The target is a phage protein from Desulfobacteraceae.

Target sequence: MTTSLQLIEQIRTALANDTAVTAWCVEHFGKPHTVFIDVDERHPPDPSTDYPAIVVTGLSQVRGDSHRDLAWELEIGVGVVNEEIVESGNTKTMTGFCQAETLRELAENAIYRAGIGSVTTRAESGSASFFPLFISGSVIPITQLKSTRRAMPV

Starting nanobody, numbered sequentially along the chain: QVQLVESGGGSVQAGGSLRLSCAASGKTDSVIAYGWFRQAPGKEREGVAALFVYSGKTYYADSVKGRFTVSLDNAKNTVYLQMNSLKPEDTALYYCAALVLNSEGRSFDRFIAYWGQGTQVTVSA

This is the structural model for those sequences.
Amino acid sequence: MTTSLQLIEQIRTALANDTAVTAWCVEHFGKPHTVFIDVDERHPPDPSTDYPAIVVTGLSQVRGDSHRDLAWELEIGVGVVNEEIVESGNTKTMTGFCQAETLRELAENAIYRAGIGSVTTRAESGSASFFPLFISGSVIPITQLKSTRRAMPV
Amino acid sequence: QVQLVESGGGSVQAGGSLRLSCAASGKTDSVIAYGWFRQAPGKEREGVAALFVYSGKTYYADSVKGRFTVSLDNAKNTVYLQMNSLKPEDTALYYCAALVLNSEGRSFDRFIAYWGQGTQVTVSA
């Protein structure tokens, strides 16, 4: 049986320690990502030190129809800061938009690789931008089958 | 619940200067960044300059670096864009924007942008 706090810690660890996320961030930003367990409106991530960022913004338990399953809804956000616009032919690309989308996928995959829940459920995603900040985020359904180990000792 | 009112637009010859102002009101203590954006007719809106309130860091599009400066008078809740060495390509409707981190809402809905009505800048050759 996993409490929400235990699940938050598993999620934090998965995001913080995933080698694919770290390697990509070092390659593209020269530093690893920063993981936040939510953010304070009065102390937002610092654009000079805290990006690329991955933020756990919520974890909700969703009632299933069986006590065999624990259903959760994980909310994460990612952010990058990038001023770059690349022009190629008739295309203008905000590099930060592409990086935020990539970081979102990497963060999703870090959660999936951690084995915290089913990998067959669809994530919902969305994005926002406010030059030079690019945000992407996911709402990830997590279903954990309760342990098949019987029972409590008496 | 931030209101933004831009002023200072107008017409100027190439090489000239203008200073835009953006007066912010409402729940301005929730603003984490101010930005200036512009939109030329038939084109997408593009970011020009941004200022992050907490760190004081500023960012600029390459097309305006060295010519434009964004600043904030925190006591007056007024954001400025100083535009020097203006070019005809800078002709656009300029918008002030404020980014608010909303503690309520889901991940990507946590970032809300408020926009002004815009002020026209026209640069003649």
């Amino acid at each position: 049986m996993t409490t929400s706090l235990q699940l938050i810690e598993q999620i934090r660890t998965a995001l913080a320690n995933d080698t694919a996320v770290t390697a990509w961030c070092v390659e593209h930003f020269g530093k690893p990502h920063t993981v936040f367990i939510d953010v304070d409106e009065r102390h937002p991530p610092d654009p000079s030190t805290d990006y690329p960022a991955i933020v756990v913004t919520g974890l909700s338990q969703v009632r299933g129809d069986s006590h065999r399953d624990l259903a959760w809804e994980l909310e994460i956000g990612v952010g990058v800061v990038n001023e770059e616009i690349v022009e190629s032919g008739n295309t203008k690309t905000m590099t930060g938009f592409c990086q935020a989308e990539t970081l979102r996928e990497l963060a999703e995959n870090a959660i999936y690789r951690a084995g915290i829940g089913s990998v067959t459920t669809r994530a919902e995603s969305g994005s926002a931008s406010f030059f030079p900040l690019f945000i992407s985020g996911s709402v990830i359904p997590i279903t954990q089958l309760k342990s098949t180990r019987r029972a409590m000792p008496v | 619940q931030v209101q933004l009112v831009e002023s200072g637009g107008g017409s100027v010859q190439a090489g000239g200067s203008l200073r835009l102002s953006c007066a912010a009101s409402g729940k301005t203590d929730s603003v984490i960044a101010y930005g200036w954006f512009r939109q030329a007719p038939g084109k997408e809106r593009e970011g020009v300059a941004a200022l992050f309130v907490y760190s004081g860091k500023t960012y600029y599009a390459d097309s305006v670096k060295g010519r434009f400066t964004v600043s904030l008078d925190n006591a007056k809740n007024t954001v400025y864009l100083q535009m020097n060495s203006l070019k005809p390509e800078d002709t656009a409707l300029y918008y002030c924007a404020a980014l608010v981190l909303n503690s309520e809402g889901r991940s990507f809905d946590r970032f809300i942008a408020y926009w002004g009505q815009g002020t026209q800048v026209t640069v003649s050759a």

All structures here are computed models of the complex, and the binding outcomes drawn from them are predictions, not measurements.

## Mutant 1

Changing binder Asp29 to Tyr, Tyr59 to Lys, Ala97 to Val and Asn102 to Asp is predicted to be strongly deleterious. In the parent, here the starting nanobody, Tyr59 lies against target Pro47, Val81, Glu83 and Pro132, and Ala97 against target Phe130. Lysine may suit the largely nonpolar site at 59 poorly, but the mutant has no reliable pose to confirm this.

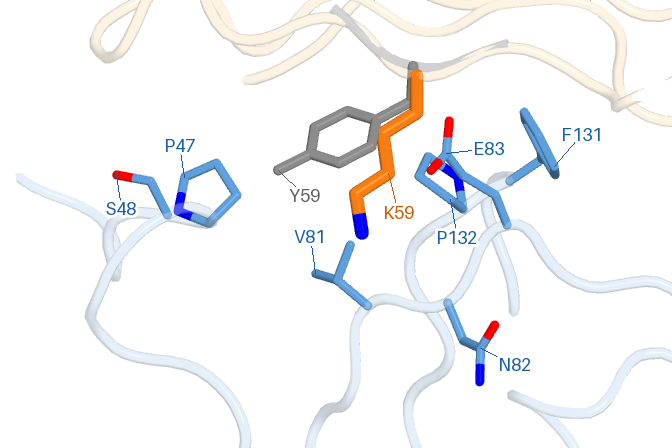
Binder Tyr59 to Lys laid onto the parent's pose, with the old side chain gray, the new one orange, and target residues including Pro47, Val81 and Pro132 blue. Throughout, dashed lines are the polar contacts of just the one model drawn; the text counts only contacts that most of the models share.

## Mutant 2

With Tyr54 to Met, Ser103 to Pro, Ser107 to Gly and Phe111 to Asn, the nanobody is less likely to bind, by the model. Pro103 loses serine's hydrogen bonds to target Glu41, Met54 leaves target Pro44, and Gly107 bonds to target Thr57 instead of Ile76. Phe111 covers target Leu133 and Ile135, whereas Asn111 only grazes the latter, so reduced nonpolar burial may contribute.

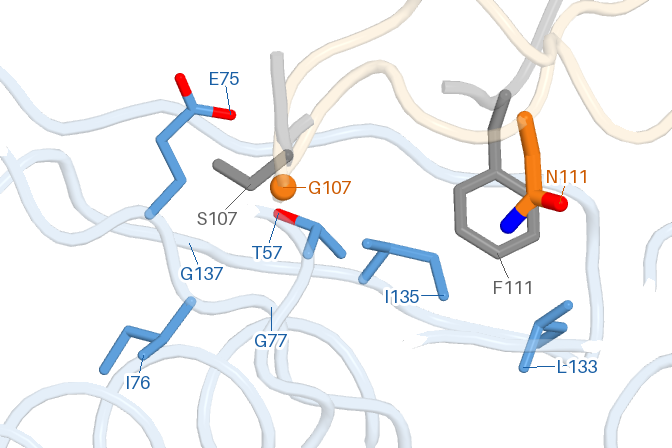
Binder Ser107 to Gly and Phe111 to Asn, with target Thr57, Ile76, Leu133 and Ile135.

## Mutant 3

Editing binder Lys57 to Ser and Leu99 to Val makes binding much less likely, by the model. The parent's Lys57 touches target Ser48, and its Leu99 meets target Phe130. The shorter side chains may fail to reach these partners, though the complex is too uncertain to tell.

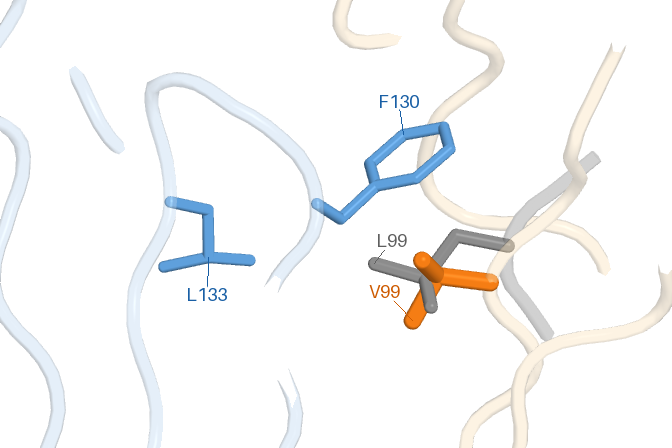
Binder Leu99 to Val, with target Phe130 and Leu133.

## Mutant 4

The binder edits Phe52 to Trp and Tyr59 to Ile are predicted to be highly deleterious. Trp52 keeps target Pro47 but exchanges Pro132 for Leu133. Ile59 retains only target Pro132, and the neighboring binder Tyr60 loses its backbone hydrogen bond to target Glu83. A compact, branched side chain probably cannot span the surface that tyrosine covers.

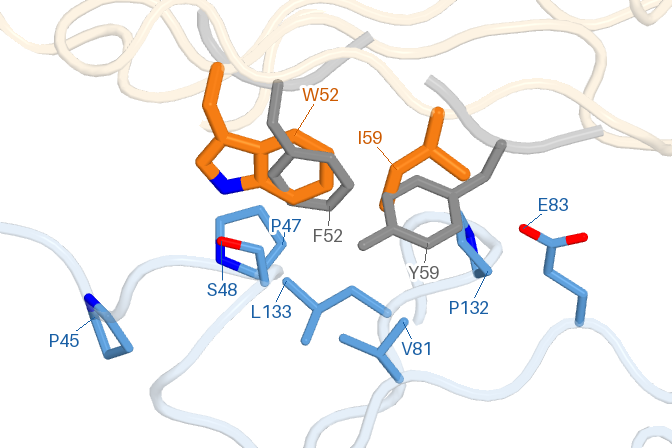
Binder Tyr59 to Ile and Phe52 to Trp, with target Pro47, Glu83, Pro132 and Leu133.

## Mutant 5

A nanobody carrying Phe52 to Thr, Tyr54 to Pro, Tyr59 to Asn and Ser107 to Glu is far less likely to bind, by the model. The edits remove three rings from the patch around target Pro44, Pro47 and Pro132 and put an acid at a position beside target Glu75. Lost packing and charge repulsion are both plausible, but no dependable pose emerges.

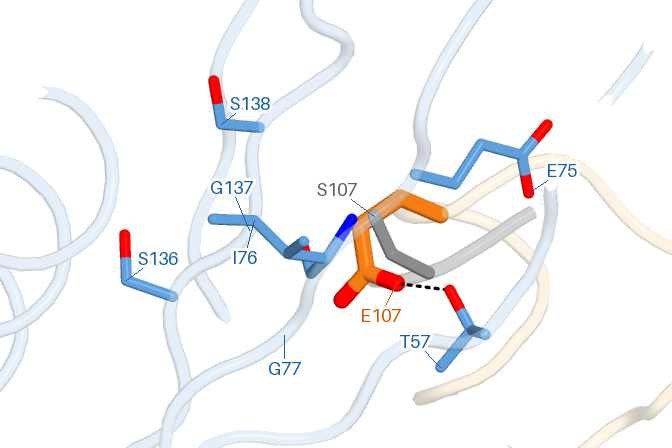
Binder Ser107 to Glu, with target Thr57, Glu75 and Ile76.

## Mutant 6

Changing binder Tyr54 to Asn and Phe108 to Trp is predicted to be beneficial. Trp108 keeps phenylalanine's contacts with target Ser125, Gly126 and Gly137 and extends to Glu124, Ser127 and Ser138. Glycines leave a strand's backbone exposed, which may favor a broad, flat indole. Asn54 only skims target Pro44, so tryptophan is the likelier contributor, although neither edit is tested alone. Both pass into the new parent.

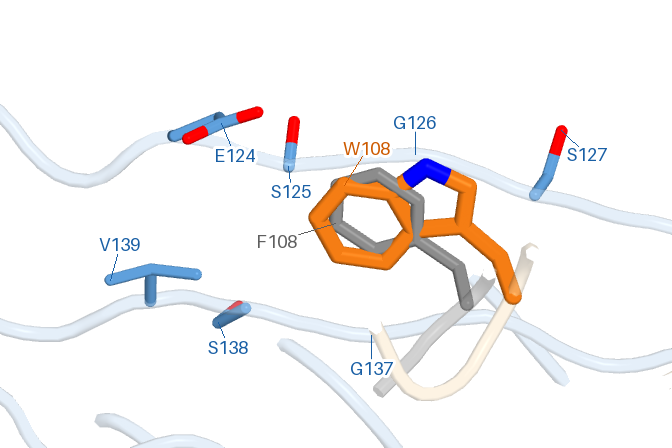
Binder Phe108 to Trp, with target Glu124 through Ser127 and Gly137 through Val139.

## Mutant 7

Together, binder Tyr59 to Ser, Leu99 to Lys, Arg106 to Leu and Ser107 to Phe are predicted to be strongly deleterious. Ser59 gains a hydrogen bond to target Glu83 but loses Val81, and Lys99 brings a charge beside target Phe130. Leu106 gives up salt bridges to target Glu73, Glu75 and Glu124. Phe107 reaches more target surface, including Val55, Val78 and Ile135, apparently without compensating.

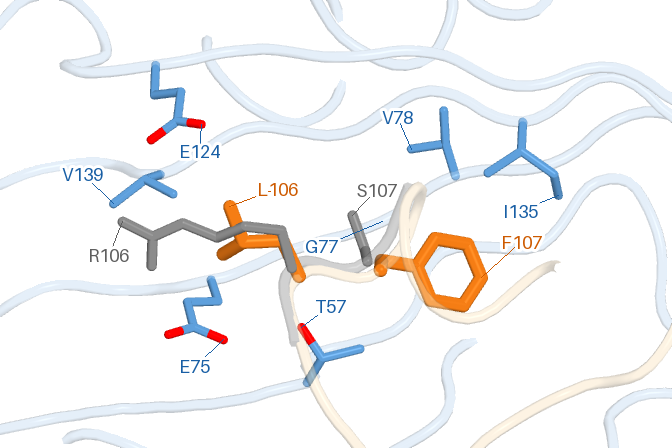
Binder Ser107 to Phe and Arg106 to Leu, with target Glu75, Val78, Glu124 and Ile135.

## Mutant 8

With Ile32 to Tyr, Asn102 to Ser, Ser107 to Ala and Asp109 to Lys, the nanobody is more likely to bind, by the model. Tyr32 preserves contact with target Pro44 and adds hydrogen bonds to target Tyr51 and the Pro45 backbone. These may outweigh the bond to the target Ile76 backbone that is lost at binder position 107. Neither Ser102 nor Lys109 engages the target consistently. This mutant becomes the parent.

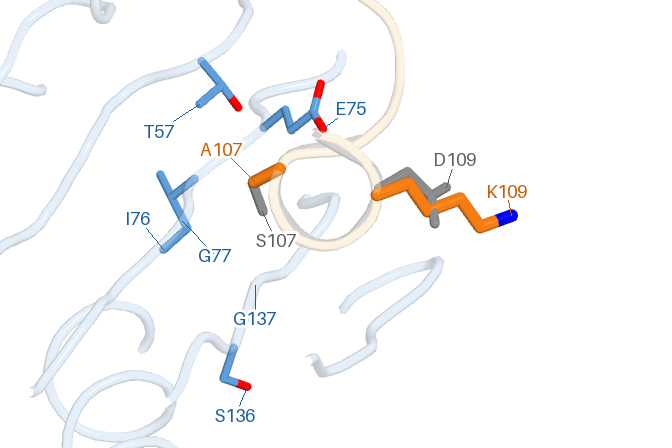
Binder Ser107 to Ala and Asp109 to Lys, with target Thr57, Ile76 and Gly77.

## Mutant 9

Editing binder Tyr32 to Lys, Gly105 to Asn, Arg106 to Lys and Trp108 to Tyr makes binding far less likely, by the model. The edits remove the phenol that bonds to target Pro45 and Tyr51 and shrink the ring over target Gly126 and Gly137. Either could matter, but the mutant cannot be placed on the target with confidence.

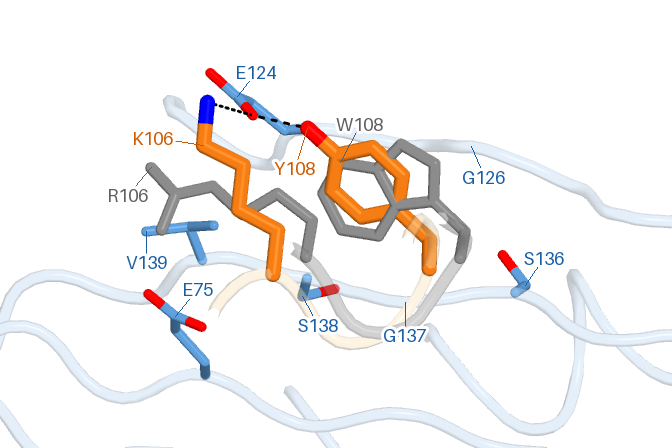
Binder Trp108 to Tyr and Arg106 to Lys, with target Glu75, Glu124, Gly126 and Gly137.

## Mutant 10

The combination of binder Phe52 to Tyr, Ser55 to Gly, Tyr59 to Phe and Gly105 to Asn is predicted to be deleterious. Tyr52 stays on target Pro47 but loses Pro132, perhaps because its hydroxyl fits poorly there. Phe59 keeps all of tyrosine's partners, and Asn105 adds a backbone hydrogen bond to target Thr57, so the contacts explain the decline only in part.

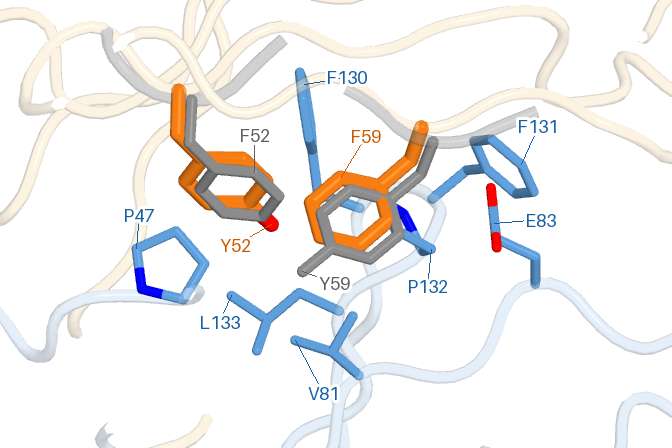
Binder Tyr59 to Phe and Phe52 to Tyr, with target Pro47, Val81, Glu83 and Pro132.

## Mutant 11

Together, binder Ala33 to Ile, Arg106 to Pro, Phe111 to Leu and Ala113 to Pro are predicted to be beneficial. Ile33 settles against target Phe130 and Leu133, where alanine only brushes Phe130. Leu111 keeps target Ile135 and trades Leu133 for Ala128 and Ser129, while Pro113 stays on target Phe130. A closer nonpolar fit may offset the loss of arginine's salt bridges to target Glu75 and Glu124. All four edits carry forward.

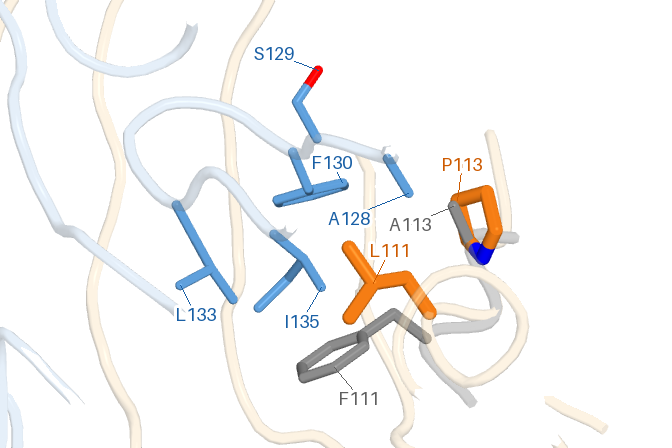
Binder Phe111 to Leu and Ala113 to Pro, with target Ala128, Ser129, Phe130 and Ile135.

## Mutant 12

A nanobody carrying Ile33 to Thr, Phe52 to Leu, Tyr59 to Val and Pro113 to Glu is less likely to bind, by the model. Thr33 loses target Leu133, Leu52 loses target Val81 and Pro132, and Val59 loses target Pro47 and Val81. Glu113 sets a charge against target Phe130. Thinner nonpolar coverage is a likely cause, despite some new contacts elsewhere.

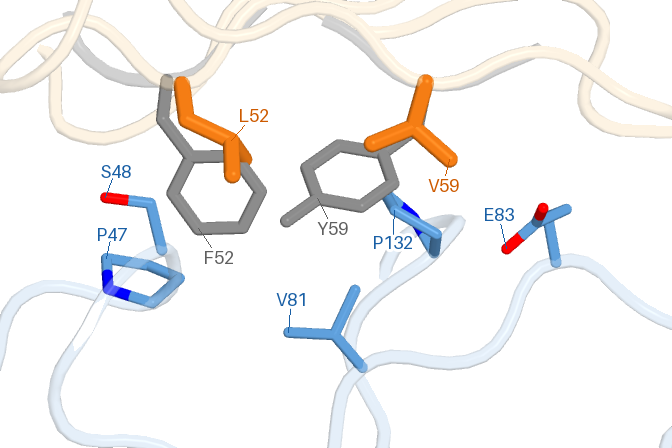
Binder Tyr59 to Val and Phe52 to Leu, with target Pro47, Val81 and Pro132.

## Mutant 13

Changing binder Tyr32 to Phe, Phe52 to Trp, Leu101 to Ile and Pro106 to Arg is predicted to be deleterious. Without a hydroxyl, Phe32 forfeits the hydrogen bonds to target Pro45 and Tyr51. Trp52 adds target Leu133, but binder Ala50 loses target Phe131. Arg106 restores salt bridges to target Glu73, Glu75 and Glu124, which seem insufficient to offset the other changes.

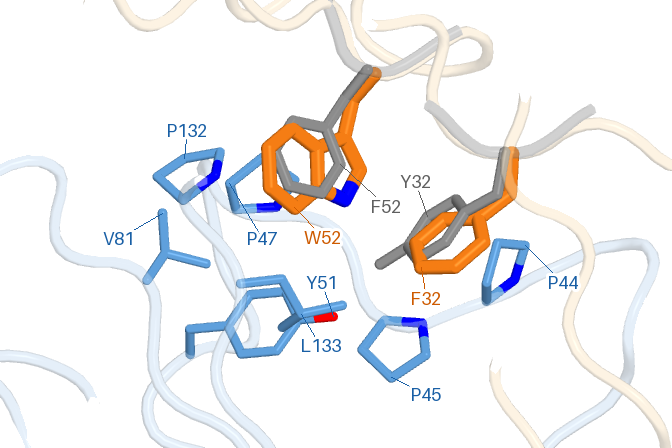
Binder Phe52 to Trp and Tyr32 to Phe, with target Pro45, Pro47, Tyr51 and Leu133.

## Mutant 14

With Tyr32 to Met, Ile33 to Trp, Leu101 to Tyr and Arg110 to Lys, the nanobody is much less likely to bind, by the model. Met32 touches target Pro47 and makes neither of tyrosine's hydrogen bonds. Lys110 remains against target Thr57 but loses both the bond to its backbone and the salt bridge to target Asp38. These polar losses probably outweigh the contacts that binder Trp33 and Tyr101 add.

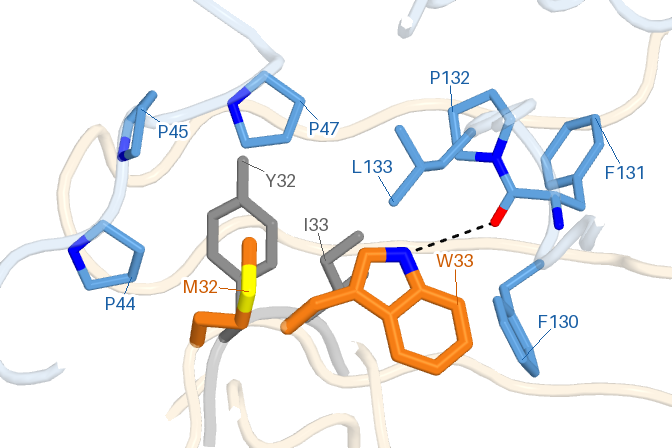
Binder Tyr32 to Met and Ile33 to Trp, with target Pro44, Pro47, Phe130 and Phe131.

## Mutant 15

The binder edits Ile33 to Tyr, Asn54 to Arg, Tyr59 to Leu and Pro113 to Lys are predicted to be deleterious. Leu59 loses target Pro47 and Val81, and Arg54 bonds to the backbone of target Arg42 instead of Pro44 and Pro45. Tyr33 and Lys113 gain hydrogen bonds to the target backbone, but these may not repay the contacts lost around the prolines.

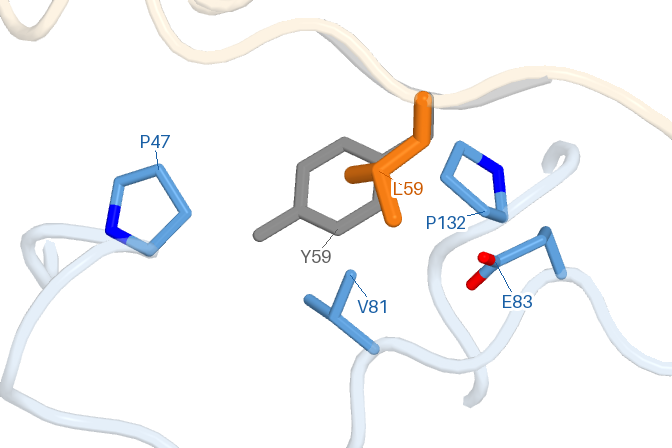
Binder Tyr59 to Leu, with target Pro47, Val81, Glu83 and Pro132.

## What the predictions favor

Mutant 11, which inherits the edits of mutants 6 and 8, is the best design overall. By the model, it is far more likely to bind than the starting nanobody, and its interface is predicted with confidence.

Final sequence: QVQLVESGGGSVQAGGSLRLSCAASGKTDSVYIYGWFRQAPGKEREGVAALFVNSGKTYYADSVKGRFTVSLDNAKNTVYLQMNSLKPEDTALYYCAALVLSSEGPAWKRLIPYWGQGTQVTVSA

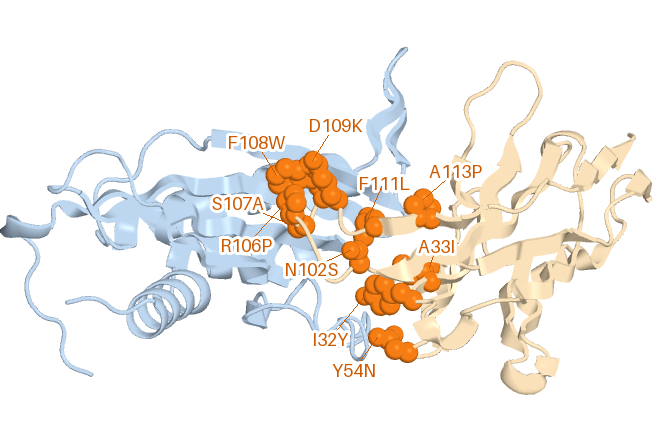
The final complex, with the target pale blue, the binder pale orange and side chains that differ from the start as orange spheres.

Because every mutant combines edits, preferences at single positions are inferences. The predictions favor aromatic binder residues along the target's proline-rich loops: Tyr32, which hydrogen bonds to target Pro45 and Tyr51, and Phe52 and Tyr59, which cover target Pro47, Val81 and Pro132. Every mutant that replaces one of these three fares worse, even with another aromatic ring.

On the target's strands, the predictions favor the broad ring of binder Trp108 over target Gly126 and Gly137. They also favor a nonpolar enclosure for target Phe130, built from binder Ile33, Phe37, Ala97, Leu99 and Pro113, with binder Leu111 on nearby target Ile135. Binder Arg110 and Lys65 supply salt bridges to target Asp38 and Glu83, respectively, whereas those from binder position 106 appear dispensable.

The binder edits to avoid, by the model, are those that shrink the side chains at 52, 59 or 108, remove the hydroxyl at 32 or the arginine at 110, or place a charge against target Phe130.